An antibody Fv against an XRE family transcriptional regulator

The target, an XRE family transcriptional regulator from Bacillota or possibly one domain of it: MKGTLETIRIAKGYSQSEMARKLEIPTSTYYVYETGKRKVPMDIAEKVSKILGEDINDIFLPATFTVSKTKTNHTA

The starting Fv, with heavy (H:) and light (L:) chains each numbered sequentially: VH: DVQLQESGPSLVKPSQTLSLTCSVTGDSITNSGWSWIRKFPGNRLEYMGYVRTDGSTLYNPSLKSRISITRDTSKNQYYLDLNSVTTEDTATYYCANQSRGYWGQGTLVTVSA VL: DIVLTQSPATLSVTPGNSVSLSCRASQSVQLVLHWYQQKSHESPRLLIKYASMRMSGIPSRFSGSGSGTDFTLSINSVETEDFGMYFCQQVYMGKQTFGGGTKLEIK

The predicted pose of the binder on its target:
């Protein structure tokens, strides 16, 4: 189910730019996370779960999720 | 477990403001979004509005001019205010966390003179 | 507004038989459709979210399918506790609407 993050974001009424702003990352970075073109760092996934108010496991499919990495790909 | 309980008046006069409280136990209201939904006579359900984890709101456009949803995180409560009610606002009102499937018991509010 | 049309309005079934309940949307809601059960004098109970994700504690005889505009709730081997109202809900783009419901009753 590629697009589960997109589906939940839309259901909560957030644009991609609103999500990016709340995560403090560029909108282009958010886009590559949401489309699965880049694995999502765990710290970003946890923030997404908090923003959306959904269980992290309901948002992220295993194939699109970077649970084994500790590196953060956000910008200040 | 998370529990929700609606409270407020069961009878409101036309043109007044309907005010309800949802008390939440078992989780902090800052961890999720929270909704108000109502059920009219005849089994029609209507979404009214939603307060997000950051406190921002999203309202049903048909109610936008009359509705306000607020919260008090120190009391773990959120509130519904519906202005200028008419008899068509008679319904059972529910507070809910829809994504997690938690609903209050519902409270019947009758609007009549 | 996105209109959800549920059919049939009433479905009579003998316990042990299987049924399918339909929900059709006036425009695509992708996968953002939920199914609820509501028995008399009870609050709605979330069965399925996002078209096919069965909630914890919901029996496996309940399943959801579909996407876009055409959605189905299936109940295999209906049990006596399953009788009541069933509602679909779409939450696409933050504009939530409910279907008119299907009453599942004993034949």
């Amino acid at each position: 189910m590629k697009g589960t993050l997109e589906t939940i974001r839309i259901a909560k009424g957030y644009s991609q730019s609103e999500m990016a702003r709340k995560l403090e990352i560029p909108t282009s970075t958010y886009y590559v996370y949401e489309t699965g073109k880049r694995k999502v760092p765990m710290d970003i996934a946890e923030k997404v779960s908090k923003i959306l108010g959904e269980d992290i496991n309901d948002i992220f499919l295993p194939a699109t999720f970077t649970v084994s990495k500790t590196k953060t790909n956000h910008t200040a | 477990d998370v529990q929700l309980q609606e409270s407020g008046p069961s009878l409101v006069k036309p043109s007044q403001t309907l005010s309800l409280t949802c008390s939440v136990t078992g989780d902090s209201i800052t961890n999720s979004g929270w909704s108000w939904i109502r059920k009219f006579p005849g089994n029609r359900l209507e979404y009214m509005g939603y307060v997000r984890t950051d406190g921002s709101t999203l309202y049903n456009p048909s109610l936008k001019s009359r509705i306000s949803i607020t919260r008090d995180t120190s009391k773990n409560q959120y509130y519904l205010d519906l202005n200028s009610v008419t008899t068509e606002d008679t319904a059972t009102y529910y507070c809910a966390n829809q994504s997690r499937g938690y609903w209050g018991q519902g409270t019947l509010v009758t609007v009549s003179a | 507004d996105i209109v959800l049309t549920q059919s049939p309005a009433t479905l009579s079934v003998t316990p042990g038989n299987s049924v399918s309940l339909s929900c059709r949307a006036s425009q695509s809601v992708q996968l953002v459709l939920h199914w609820y059960q509501q028995k008399s004098h009870e609050s709605p109970r979330l069965l399925i979210k996002y078209a096919s994700m069965r909630m914890s504690g919901i029996p496996s005889r309940f399943s959801g399918s579909g996407s876009g505009t055409d959605f189905t709730l299936s109940i295999n081997s209906v049990e006596t506790e399953d009788f009541g109202m069933y509602f679909c809900q779409q939450v696409y783009m933050g504009k939530q609407t409910f279907g008119g419901g299907t009453k599942l009753e004993i034949k």

All structures and effects on binding described here are computed predictions, not measurements.

The first round puts serine in place of H:Tyr50, asparagine in place of H:Ser99 and phenylalanine in place of L:Tyr50. Under these swaps, predicted affinity moves downward. In the parent sequence, H:Tyr50 hydrogen-bonds to the target's Lys12, while H:Ser99 and L:Tyr50 both bond to its Glu54. The variant cannot be placed reliably on the target. Disturbing these hydroxyl groups is a plausible cause, but no single swap can be blamed, and none is kept.

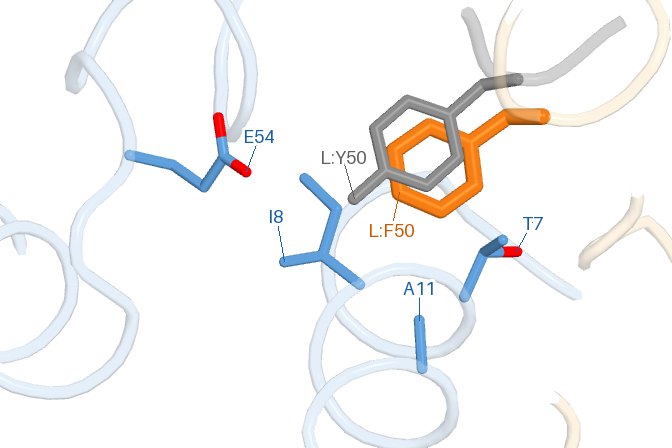
Phenylalanine (orange) in place of L:Tyr50 (gray), with the target's Thr7, Ile8, Ala11 and Glu54 in blue. Only one of the repeated predictions is pictured each time, with dashes for its possible hydrogen bonds; the text goes by what most predictions agree on, which may be fewer bonds.

Swap in leucine for H:Ser32, threonine for H:Ser56 and alanine for L:Val32, and the Fv ends up a stronger predicted binder. H:32 in CDR-H1 grazes the target's Gly53 before and after, and H:56 makes no lasting contact. In CDR-L1, valine rests against the target's Thr7 and Ala11, whereas alanine only brushes Thr7. The contacts do not explain the gain or single out a swap. All three enter the parent sequence.

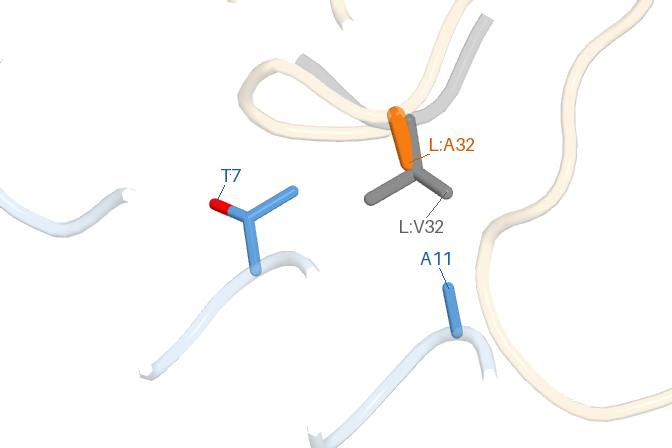
Alanine in place of L:Val32, beside the target's Thr7 and Ala11.

Here arginine in place of H:Tyr50, lysine in place of H:Ser99 and glutamate in place of L:Tyr92 together lower predicted binding sharply. The parent's residues meet the target at Lys12, at Gly53 and Glu54, and at Ile10, respectively. The variant has no dependable bound structure. Arginine near a lysine and glutamate near an isoleucine are both chemically awkward, though their effects cannot be separated. The parent stands.

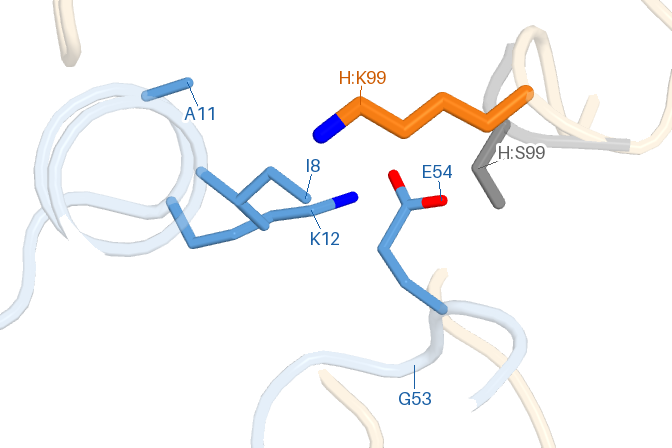
Lysine in place of H:Ser99, with the variant laid onto the earlier design's pose near the target's Lys12, Gly53 and Glu54.

Under threonine in place of H:Arg52, tyrosine in place of L:Ser52 and serine in place of L:Val91, modelled affinity falls. H:Arg52, in CDR-H2, hydrogen-bonds to the backbone of the target's Lys12 and Gly13 and lies against Tyr14; threonine holds none of them. L:Ser91 only skims the target's Ala11, which valine covers, and L:Tyr52 finds no partner. The Fv shifts, and H:Thr53 loses its bond to the backbone of the target's Ile51. Any of the swaps may contribute, and all are dropped.

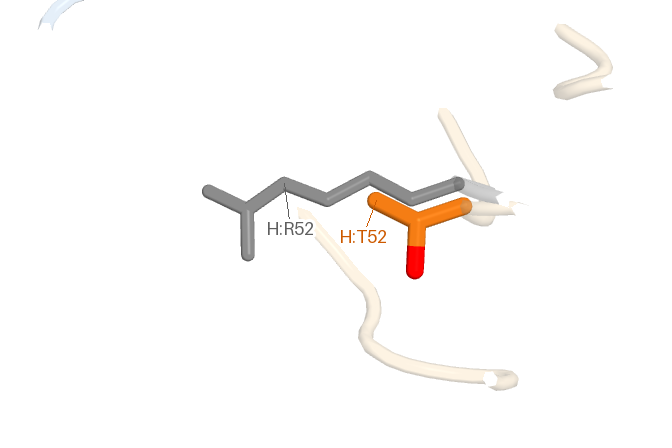
Threonine in place of H:Arg52, with the old binder laid onto the new pose and no target residue close enough to draw.

Swap in alanine for H:Arg52, arginine for H:Leu58 and leucine for L:Gln30, and the result is a weaker binder in the model. The new H:Arg58 takes over the backbone bonds to the target's Lys12 and Gly13, but H:Ala52 scarcely reaches Tyr14, and the bonds from H:Tyr50 and H:Thr53 disappear. L:30 touches the target only lightly either way. Supplying the backbone bonds from another position seems insufficient in this combination, so the parent is retained.

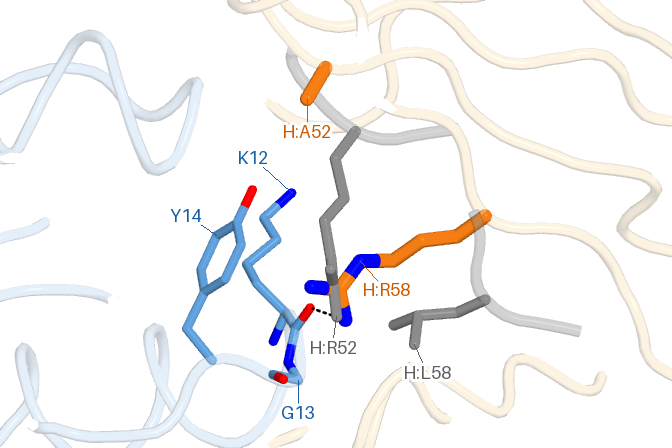
Arginine in place of H:Leu58 and alanine in place of H:Arg52, near the target's Lys12, Gly13 and Tyr14.

Here tryptophan in place of H:Arg52, with no other swap, lowers predicted binding steeply. The indole makes no stable contact, the Fv moves, and H:Tyr50 comes away from the target's Lys12. Bulk is apparently no substitute for a flexible side chain that can donate hydrogen bonds to exposed backbone carbonyls. The arginine stays.

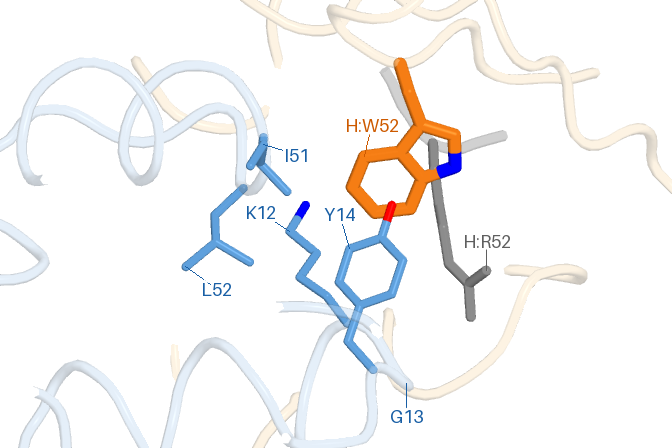
Tryptophan in place of H:Arg52, near the target's Lys12, Gly13, Tyr14 and Ile51.

Under glycine in place of L:Tyr50, expected affinity moves downward. This CDR-L2 tyrosine lays its ring against Thr7 and Ile8 on a target helix and offers its hydroxyl to Glu54. Glycine can do neither. The neighboring L:Lys49 also loses its salt bridge to that glutamate, and L:Met53 leaves the target's Asp58, which suggests that the tyrosine steadies the surrounding patch. The swap is discarded.

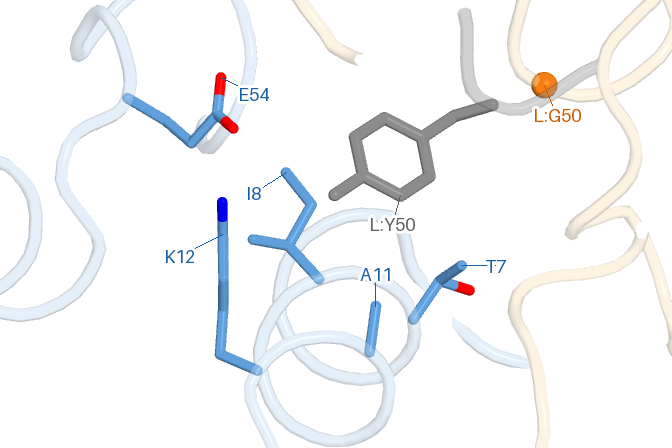
Glycine in place of L:Tyr50, with the target's Thr7, Ile8 and Glu54.

Swap in lysine for H:Ser99 by itself, and the Fv is predicted to be a far weaker binder. The CDR-H3 serine bonds to the backbone of the target's Gly53 and sits against Glu54. Lysine still touches Glu54 but forms no salt bridge and loses the backbone bond. The Fv is displaced, and H:Arg52 lets go of the target's Gly13. The position probably suits a short polar group better than a long charged one, even beside an acid. The parent is unchanged.

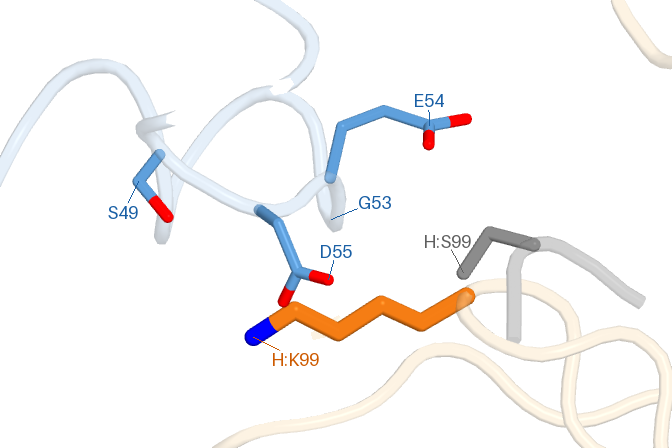
Lysine in place of H:Ser99, with the old binder laid onto the new pose near the target's Gly53, Glu54 and Asp55.

Here phenylalanine in place of L:Tyr50, now alone, lowers computed binding. The ring still covers the target's Thr7 and Ile8 and also reaches Ala11, but the bond to Glu54 goes with the hydroxyl. New backbone bonds from CDR-L3 to the target's Ile10 and Ala11 do not compensate. Since the two side chains differ only by that hydroxyl, it very likely matters in its own right. Tyrosine is kept.

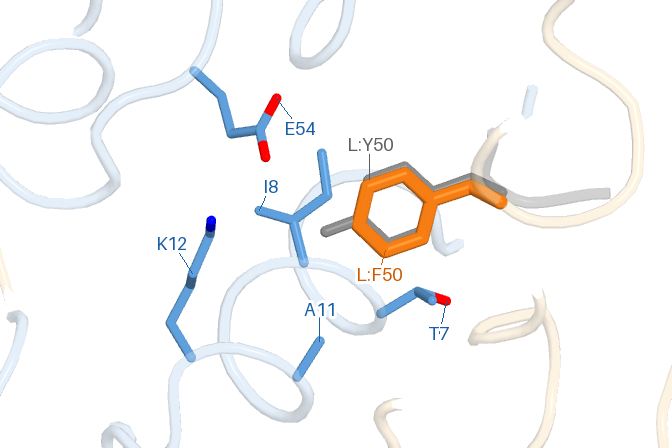
Phenylalanine in place of L:Tyr50, beside the target's Thr7, Ile8, Ala11 and Glu54.

Under isoleucine in place of H:Arg52, predicted affinity declines. Isoleucine has no side-chain donor for the backbone of the target's Lys12 and Gly13, and it makes only glancing contact with Tyr14. The Fv shifts, separating H:Thr53 from the target's Ile51 and L:Val91 from its Ala11. A nonpolar branch seems unable to anchor this loop, and the swap is set aside.

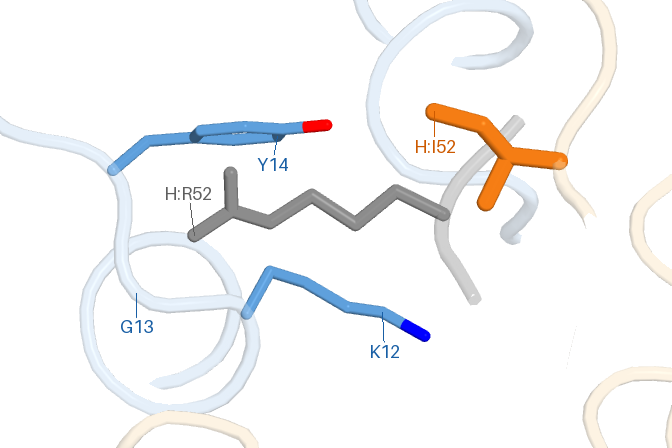
Isoleucine in place of H:Arg52, near the target's Lys12, Gly13 and Tyr14.

Swap in threonine for L:Tyr92, and the Fv is expected to bind much like the parent sequence. The CDR-L3 tyrosine leans on the target's Ile10, which threonine does not hold. Meanwhile L:Met93 meets the target's Gly13, and H:Ser99 bonds to its Glu54. Either the ring contributes little or these adjustments offset its loss. The parent keeps its tyrosine.

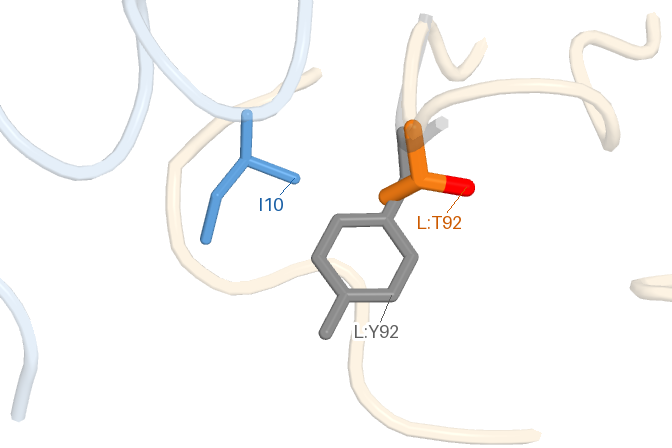
Threonine in place of L:Tyr92, beside the target's Ile10.

Here histidine in place of L:Met93 raises predicted binding. Methionine lies against the target's Ile10, while histidine has no persistent contact. The new interactions arise in the other chain, where H:Ser99 hydrogen-bonds to the target's Lys12 and Glu54. The benefit may therefore be indirect, through a small change in how the Fv sits. Histidine joins the parent sequence.

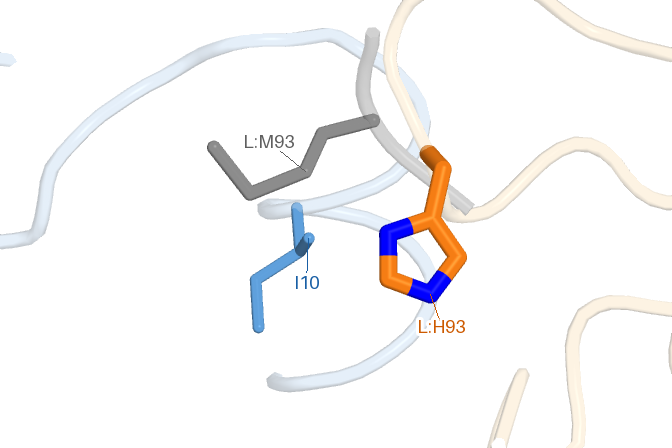
Histidine in place of L:Met93, beside the target's Ile10.

Under serine in place of L:Tyr50, modelled affinity drops. Serine has a hydroxyl but holds none of the target's Thr7, Ile8 or Glu54. As with glycine, the salt bridge from L:Lys49 to Glu54 is lost, and H:Ser99 also gives up the target's Lys12. Together with the phenylalanine result, this suggests that the site needs both the hydroxyl and the ring that carries it within reach. The swap is not kept.

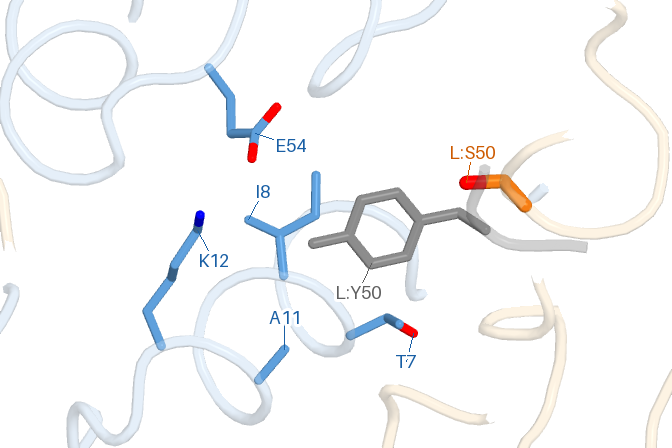
Serine in place of L:Tyr50, with the target's Thr7, Ile8, Lys12 and Glu54.

Swap in isoleucine for H:Thr57, and the Fv comes out a stronger predicted binder. Neither residue makes steady contact with the target, but the surroundings rearrange. H:Arg52 gains a salt bridge to the target's Glu18, and H:Leu32 settles against its Gly53. H:Tyr50 and H:Arg52 both release the target's Lys12, and H:Asp54 comes close to the like-charged Glu18. Isoleucine may reposition CDR-H2 so that the gains outweigh these costs. It is carried forward.

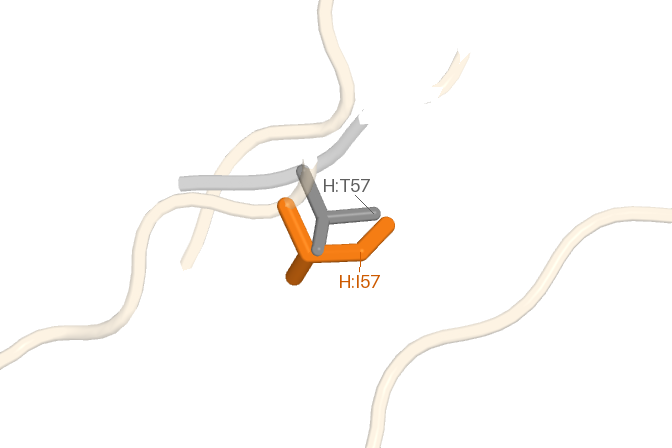
Isoleucine in place of H:Thr57, with no target residue close enough to draw.

Here serine in place of H:Asp54 lowers expected binding. The CDR-H2 aspartate forms a salt bridge with the target's Lys22, whereas serine only brushes Lys22 and Tyr14. The swap removes the like-charge approach to the target's Glu18, but the salt bridge appears to be worth more than that relief. Aspartate remains.

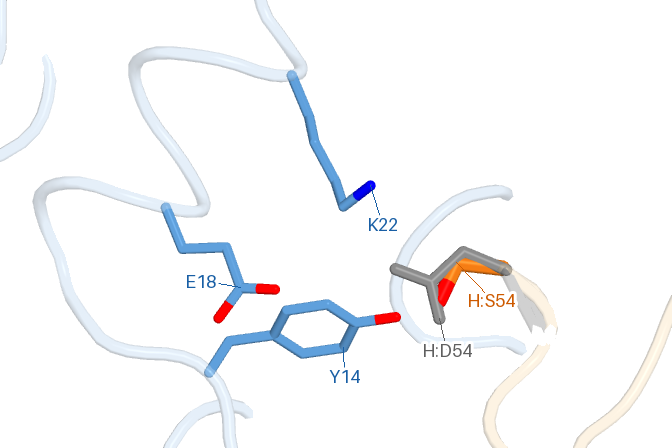
Serine in place of H:Asp54, near the target's Tyr14, Glu18 and Lys22.

Under alanine in place of H:Arg52, this time alone, predicted affinity falls a long way. The bond to the target's Gly13, the contact with Tyr14 and the salt bridge to Glu18 all vanish. The Fv moves, and even distant L:Gln30 loses its bond to the target's Thr7. The arginine seems to help orient the whole Fv, despite lying near the target's positive Lys22. The parent is retained.

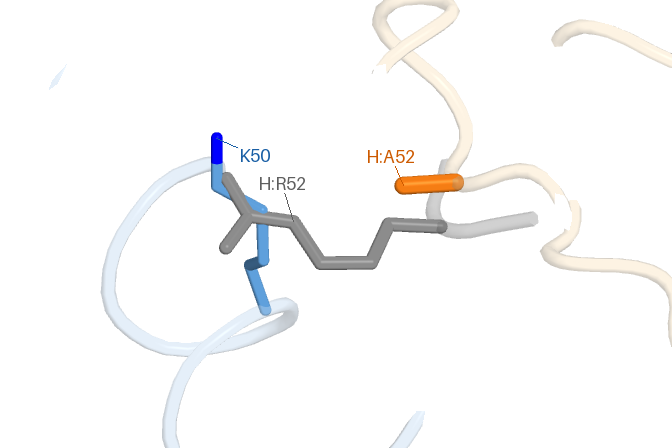
Alanine in place of H:Arg52, with the old binder laid onto the new pose and the target's Lys50 drawn.

The best design overall carries H:Leu32, H:Thr56, H:Ile57, L:Ala32 and L:His93. It is predicted to bind far better than the starting Fv, with moderate confidence in the modelled interface.

Its sequence: VH: DVQLQESGPSLVKPSQTLSLTCSVTGDSITNLGWSWIRKFPGNRLEYMGYVRTDGTILYNPSLKSRISITRDTSKNQYYLDLNSVTTEDTATYYCANQSRGYWGQGTLVTVSA VL: DIVLTQSPATLSVTPGNSVSLSCRASQSVQLALHWYQQKSHESPRLLIKYASMRMSGIPSRFSGSGSGTDFTLSINSVETEDFGMYFCQQVYHGKQTFGGGTKLEIK

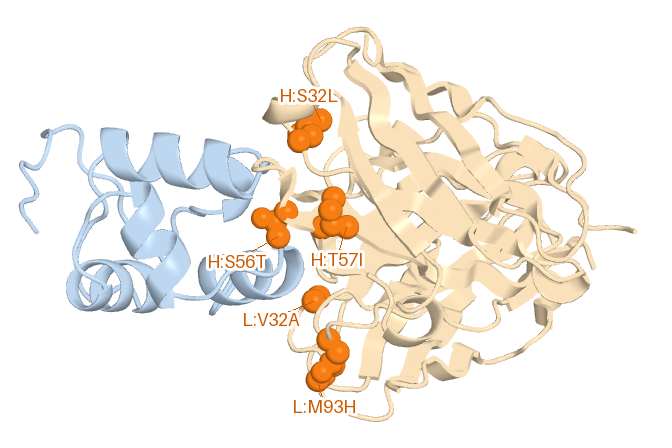
The whole final complex, with the target in pale blue, the binder in pale orange and the side chains that differ from the start as orange spheres.

The predictions favor a binder that holds two areas of this target. Around the target's Gly13, Tyr14, Glu18 and Lys22, they favor arginine at H:52, for its reach, backbone bonding and charge, and aspartate at H:54 to pair with Lys22. Across the target's Thr7, Ile8 and Glu54, they favor tyrosine at L:50, with both ring and hydroxyl. H:99, bonding to the target's Lys12 and Glu54, appears to need a small polar side chain such as serine. H:Thr53, L:Lys49 and L:Val91 add contacts with the target's Ile51 backbone, its Glu54 and Asp58, and its Ala11, respectively, though none is varied alone.

The predictions disfavor small, nonpolar or aromatic replacements at H:52, removing the ring or hydroxyl at L:50, serine at H:54 and lysine at H:99. Side-chain contact with the target's Ile10 looks more negotiable. The predicted gains come from positions at the rim of the interface or just behind it, including isoleucine at H:57 and histidine at L:93, with the central side chains left in place.